# Antibody Fv mutations at a THUMP domain interface

The target was the THUMP domain of a probable tRNA sulfurtransferase from Halobacterium salinarum.

Target sequence: GRAADAAADTFGVVSASPAVSVAPDLDAISDALAAAARAHYDGGAFAVDARRAGTHDFDSHDVNRVGGDAVWAAVEDDFQPVVDLDDPDITFFVEVRDAEAFVFLTH

Starting Fv sequence: VH: QVQLVQSGAEVKKPGASVKVSCKGSGYDIDGSAMHWVRQAPGQRLEWIGEINPFFDHKKYNQKFKGRVTLTVDISASTAYMELSSLRSEDTAVYYCARREKHNLENIWGQGTLVTVSS VL: DVVMTQSPLSLPVTPGEPASISCRSSQSLSPRNAKRLRNWYLQKPGQSPQLLIYGISNRASGVPDRFSGSGSGTDFTLKISRVEAEDVGVYYCMQFFRGIYTFGQGTKVEIK

Co-folded model of the target and the binder:
Amino acid sequence: GRAADAAADTFGVVSASPAVSVAPDLDAISDALAAAARAHYDGGAFAVDARRAGTHDFDSHDVNRVGGDAVWAAVEDDFQPVVDLDDPDITFFVEVRDAEAFVFLTH
Amino acid sequence: QVQLVQSGAEVKKPGASVKVSCKGSGYDIDGSAMHWVRQAPGQRLEWIGEINPFFDHKKYNQKFKGRVTLTVDISASTAYMELSSLRSEDTAVYYCARREKHNLENIWGQGTLVTVSS
Amino acid sequence: DVVMTQSPLSLPVTPGEPASISCRSSQSLSPRNAKRLRNWYLQKPGQSPQLLIYGISNRASGVPDRFSGSGSGTDFTLKISRVEAEDVGVYYCMQFFRGIYTFGQGTKVEIK
Repeated sequence: GRAADAAADTFGVVSASPAVSVAPDLDAISDALAAAARAHYDGGAFAVDARRAGTHDFDSHDVNRVGGDAVWAAVEDDFQPVVDLDDPDITFFVEVRDAEAFVFLTH
Repeated sequence: QVQLVQSGAEVKKPGASVKVSCKGSGYDIDGSAMHWVRQAPGQRLEWIGEINPFFDHKKYNQKFKGRVTLTVDISASTAYMELSSLRSEDTAVYYCARREKHNLENIWGQGTLVTVSS
Repeated sequence: DVVMTQSPLSLPVTPGEPASISCRSSQSLSPRNAKRLRNWYLQKPGQSPQLLIYGISNRASGVPDRFSGSGSGTDFTLKISRVEAEDVGVYYCMQFFRGIYTFGQGTKVEIK
């Protein structure tokens, strides 16, 4: 679909999960990340890897920090999560564009 | 090899505070939550709380909320547990523990005996 | 509040014989969560607890294959196929639920 095509173009990922399109703001992105984590996180080390194009009142570091917090909070009651930015078992990707943001993951 | 090394034994009077340290080696301490557990003489293991140094998330066993403070000095790879208003019932061995990054195993510190006596 | 109940609390054994320890949780877990959230620990005399089995049935690194775990629903079991002298100590079951670790009472295993 359009979201999966955009993710593949942006990150060069061929086998991405189905992506979710949301409003390009931290709250919407965090909600999408939390939902993706509840659906797909399996207990491994995770990372959030955001890329931002365009002009917003937040940067990719904001997305990584706030988004990572949202993933952690979403799964902490059922898992013992671990973050590893260098060698994750699962990565939650975020592509932020002017009119929308995409959330997807690879294994 | 990943290891957790705790500070030495402490003797305290009722009403005092104690701060136990837990220093990590062999990997980055900020990747997973640090848990604190205690064991009073002859009793079962009892969970105190956890701290996630990466997002500064803290969670406490309600039994200890208000008396326990968990912190992490990331640059020193050291976690701390401070217990205030000590009572004789707080006499126990205090352990830190955390999860390995890429398996569901965990490791434990060697324990710190805290003795609370008049 | 979750309550974990171990049986037996004391288990004298003869070396070479099998041993079995059971644990019951007052809180059921889905099969998915049970496979990650239920562990067995051994605390040898004078030592800190060490992980034996995680996620019901997975042996931790360096744990001999004479240790095995199984279980479902509210009940899970640790078995030692052939007890050795080095296996003495107190065994604890544990369950992680809603961010909280809960431990059983412990089972003291000793050679008779």

All structures and binding outcomes described here were computed predictions, not measurements.

## CDR-H1 and the CDR3 loops

Trial 1 combined H:A33I with L:F97H and gave a far poorer predicted binder. (H: and L: mark the heavy and light chains, target residues have no prefix, and each chain is numbered sequentially.) H:A33 had rested against W72, while L:F97 had only grazed D77. The mutant could not be placed reliably on the target. A branched isoleucine may have crowded the tryptophan, but the two mutations were not separated.

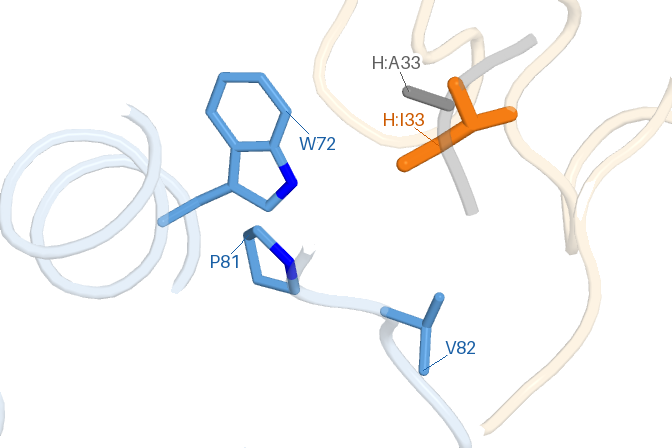
H:A33I is shown with W72, P81 and V82, with the old side chain gray, the new one orange and target residues blue. Throughout, dashed lines are the polar contacts of just the one model drawn; the text goes by what most predictions agree on, which may be fewer bonds.

In trial 2, H:K101A was expected to reduce affinity sharply. The lysine had lain along V82 and D84, and without it no reliable binding mode emerged. Its long aliphatic stem and positive tip probably suited this pairing of a hydrophobic and an acidic residue, and alanine offered neither feature.

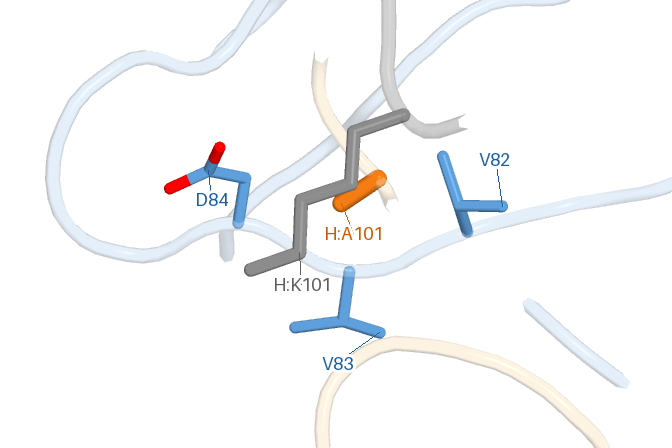
H:K101A is shown with V82, V83 and D84.

Trial 3, L:R98H, left predicted binding essentially unchanged, and the parent sequence was kept. The arginine had formed a backbone-to-backbone hydrogen bond with D77, whereas histidine only brushed that residue. L:F96 gained contact with D78 as some heavy-chain contacts lapsed, and these shifts may have balanced out.

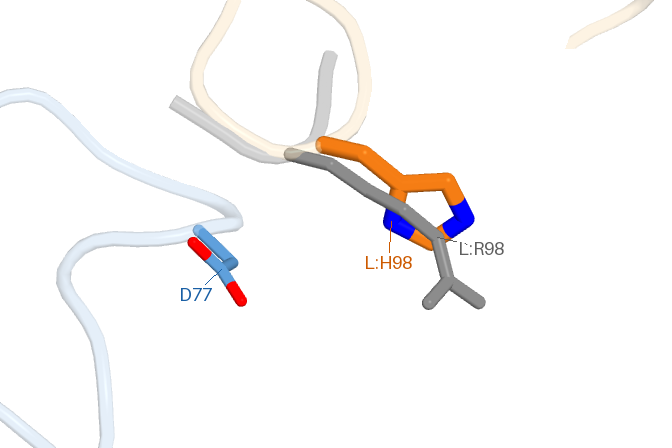
L:R98H is shown with D77.

H:H102R, in trial 4, was expected to hurt. The histidine had hydrogen-bonded to D84, D89 and the backbone of D87. Arginine made a salt bridge to D89 alone, and the backbone bond between H:G31 and V83 was also lost. The compact imidazole ring apparently fitted this acidic cluster better than a longer, positively charged side chain.

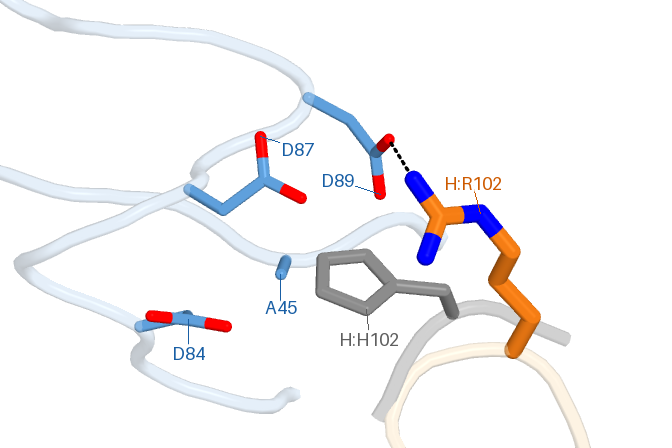
H:H102R is shown with A45, D84, D87 and D89.

Trial 5 paired H:H102Y with L:F96H and produced a much poorer predicted binder, with no dependable model of the complex. The mutations replaced both the histidine at the acidic cluster and a phenylalanine that had leaned on F79 and Q80. Extra bulk at the first site or extra polarity at the second could have been responsible.

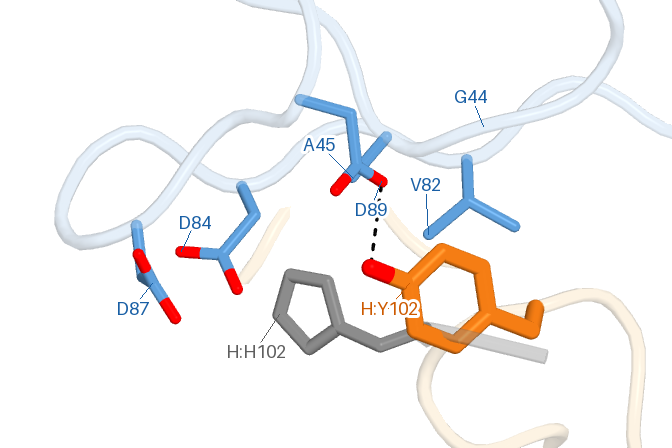
H:H102Y is shown with G44, A45, V82, D84, D87 and D89.

## The acidic helix and the F79–V82 segment

Trial 6 introduced H:H57R into the starting sequence and was expected to enhance affinity slightly. The histidine had hydrogen-bonded to D69 and touched W72. Arginine formed salt bridges with both D69 and E76 and lay against A73, its reach and charge plausibly suiting acids spaced along one helix face. H:A33 lost contact with W72, which may have limited the gain. This variant became the parent sequence.

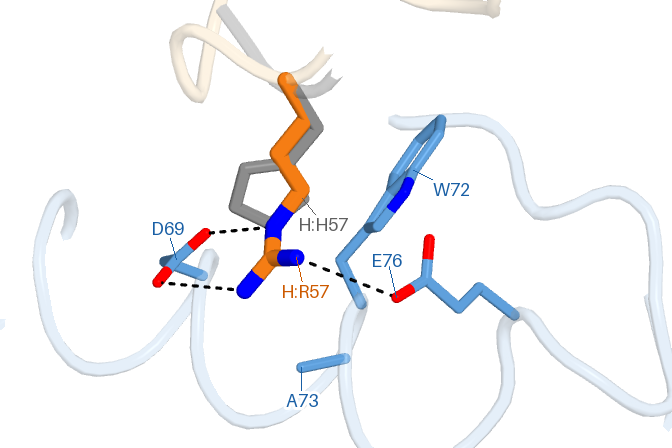
H:H57R is shown with D69, W72, A73 and E76.

In trial 7, L:R98G was predicted to be about neutral and was not retained. Glycine preserved the backbone hydrogen bond to D77, which required no side chain. Elsewhere, H:D56 gained a salt bridge with R65, while H:S32 and H:K101 lost contact with V82.

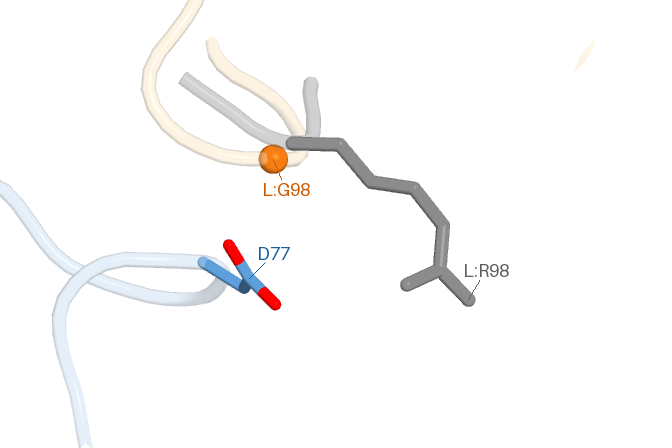
L:R98G is shown with D77.

L:L37Y gave a better predicted binder in trial 8 and was carried forward. Leucine had contacted D78, whereas tyrosine lay against F79 and Q80 and hydrogen-bonded to the Q80 backbone. A ring with a polar tip seemed well matched to a loop offering both aromatic surface and accessible backbone. The improvement came despite the loss of the H:K59 salt bridge to E76 and the H:H102 hydrogen bond to D89.

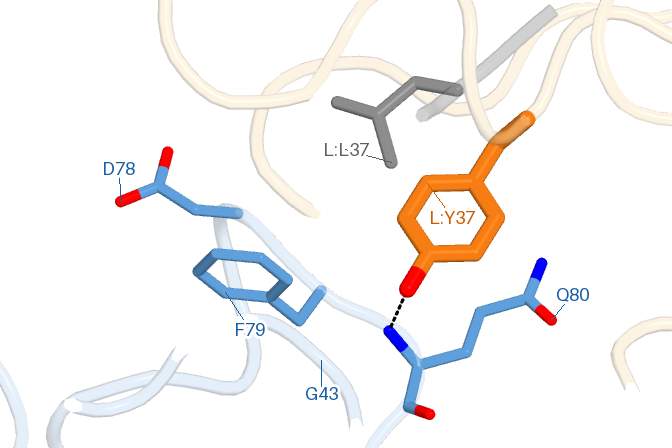
L:L37Y is shown with G43, D78, F79 and Q80.

Trial 9 tested H:S32Y, which was expected to reduce affinity. Tyrosine touched V82, as serine had. Although H:R99 gained contacts with Q80 and P81, H:G31 and H:F54 both lost their hold on V83, and H:K59 lost its salt bridge with D77. The larger ring may have shifted neighbouring loops without finding a new partner of its own.

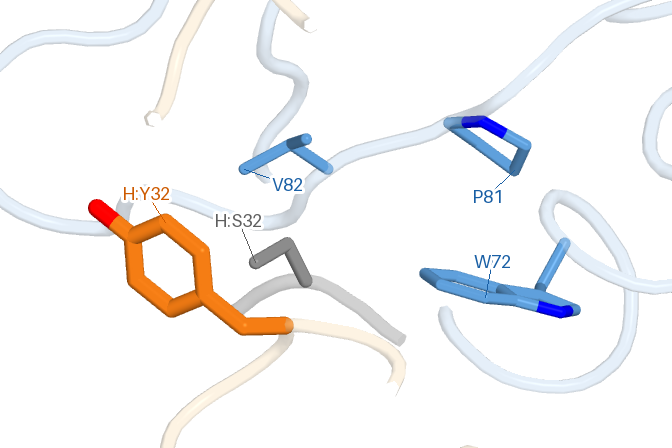
H:S32Y is shown with W72, P81 and V82.

Trial 10 repeated L:R98G, now in the parent sequence containing L:Y37, and yielded a poorer predicted binder. The backbone bond to D77 again survived, so the local contact did not explain the result. Farther away, H:K59 replaced H:R57 as the salt-bridge partner of E76, and packing against V82 and V83 diminished. Comparison with trial 7 suggested that tolerance of glycine depended on the surrounding sequence.

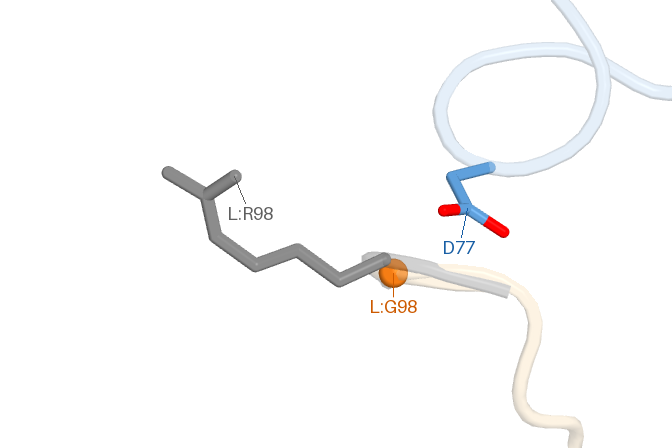
L:R98G is shown with the target's D77.

## CDR-H2, CDR-L1 and neighbouring loops

In trial 11, H:S32Y together with H:N52M was expected to help, and both entered the parent sequence. H:Y32 made no persistent target contact, while methionine took over the asparagine's contact with W72. Because H:S32Y alone had been unfavourable in the same background, the benefit probably came from H:N52M, at least in this pairing. A flexible, nonpolar thioether may have covered the indole ring better than a short amide did.

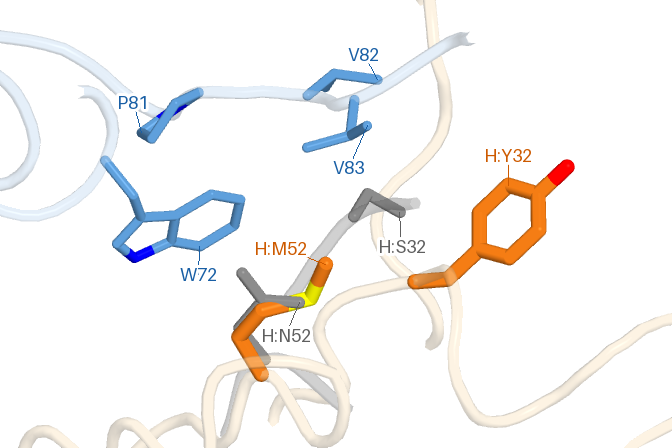
H:N52M and H:S32Y are shown with W72, P81, V82 and V83.

Trial 12, H:F55Y, resulted in a poorer predicted binder. Tyrosine kept the phenylalanine's contacts with G68, D69, W72 and V83 and added R65, while H:R99 lost V82 and H:K101 lost A45 and D87. The hydroxyl gained no hydrogen bond to the target, so the cost of partly burying it may have outweighed the extra packing.

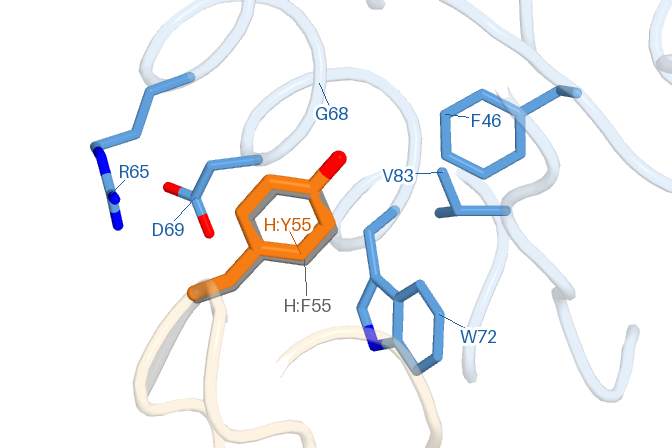
H:F55Y is shown with F46, R65, G68, D69, W72 and V83.

The combination of H:F54L and L:N33K in trial 13 was expected to enhance affinity and was adopted. H:F54 had packed against R65 and made a backbone hydrogen bond with it, whereas leucine scarcely reached it. At L:33, lysine exchanged a hydrogen bond to the D78 backbone for packing and a salt bridge with that residue, and kept contact with F79. The new charge pair was a plausible source of the gain, but neither mutation was tested alone.

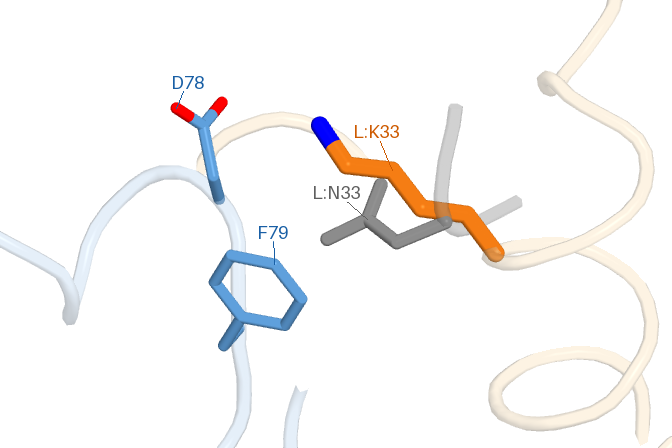
L:N33K is shown with D78 and F79.

Trial 14 combined H:R99L with H:H102D and was expected to hurt substantially. The arginine had lain across Q80 and V82 and hydrogen-bonded to the P81 backbone. The histidine by then only skimmed A45, D84, D87 and D89. Neither replacement held a stable target contact. Leucine lacked arginine's reach and side-chain donors, and aspartate could have been repelled by the acidic cluster, although their separate effects remained unknown.

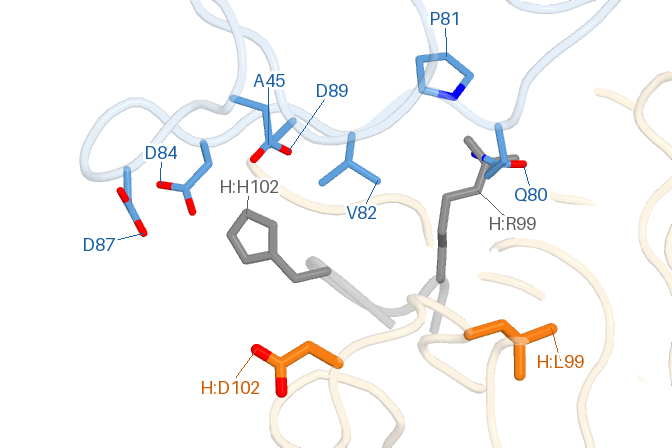
H:R99L and H:H102D are shown with A45, Q80, P81, V82, D84, D87 and D89.

In trial 15, H:R57L was expected to reduce affinity greatly. Leucine could not reproduce the arginine's salt bridges to D69 and E76, and the position of the Fv became uncertain. Together with the earlier histidine, this result suggested that the site needed a polar partner for the helix acids, with a modest preference for arginine.

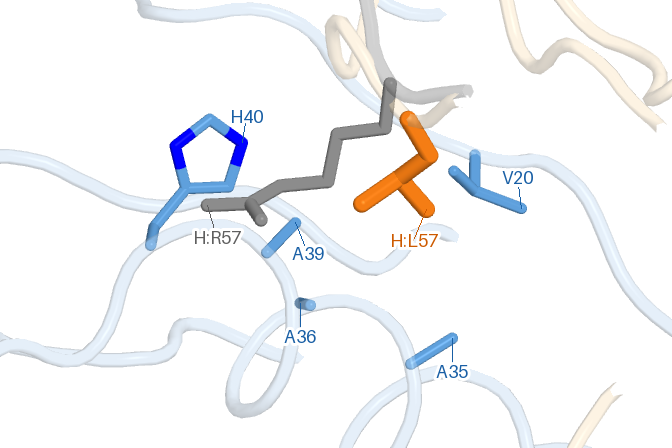
H:R57L is shown with V20, A35, A36, A39 and H40 of the target, with the old binder superimposed on the new pose.

## The interface as a whole

The best design came from trial 13 and carried H:S32Y, H:N52M, H:F54L, H:H57R, L:N33K and L:L37Y. It was a far better predicted binder than the starting Fv, and its interface was modelled with confidence.

Final Fv sequence: VH: QVQLVQSGAEVKKPGASVKVSCKGSGYDIDGYAMHWVRQAPGQRLEWIGEIMPLFDRKKYNQKFKGRVTLTVDISASTAYMELSSLRSEDTAVYYCARREKHNLENIWGQGTLVTVSS VL: DVVMTQSPLSLPVTPGEPASISCRSSQSLSPRKAKRYRNWYLQKPGQSPQLLIYGISNRASGVPDRFSGSGSGTDFTLKISRVEAEDVGVYYCMQFFRGIYTFGQGTKVEIK

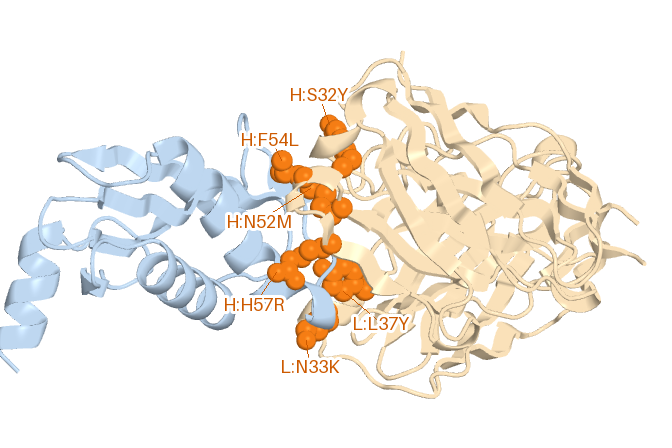
The final complex is shown with the target pale blue, the binder pale orange and side chains that differ from the start as orange spheres.

The predictions favoured positive side chains along the target's acidic helix: H:R57 at D69 and E76, H:K59 at D77 and, less certainly, L:K33 at D78. Around W72 they favoured nonpolar packing, supplied by a small H:A33, a flexible H:M52 and an aromatic H:F55. The F79–Q80 loop was covered by the aromatic residues L:Y37, L:F96 and L:Y101, with the tyrosines adding hydrogen bonds. From Q80 to D84, the long basic side chains of H:R99 and H:K101 combined packing with polar contacts.

The predictions argued against shortening H:K101 to alanine, placing leucine at H:57 or adding a hydroxyl to H:F55. They also disfavoured H:S32Y without H:N52M, and glycine at L:98 once L:Y37 was present. Bulk at H:33, polarity at L:96 and loss of H:R99 were suspect, though tested only in pairs. Positive charge alone was not enough at the acidic cluster: every variant that replaced H:H102, even with arginine, was a poorer predicted binder.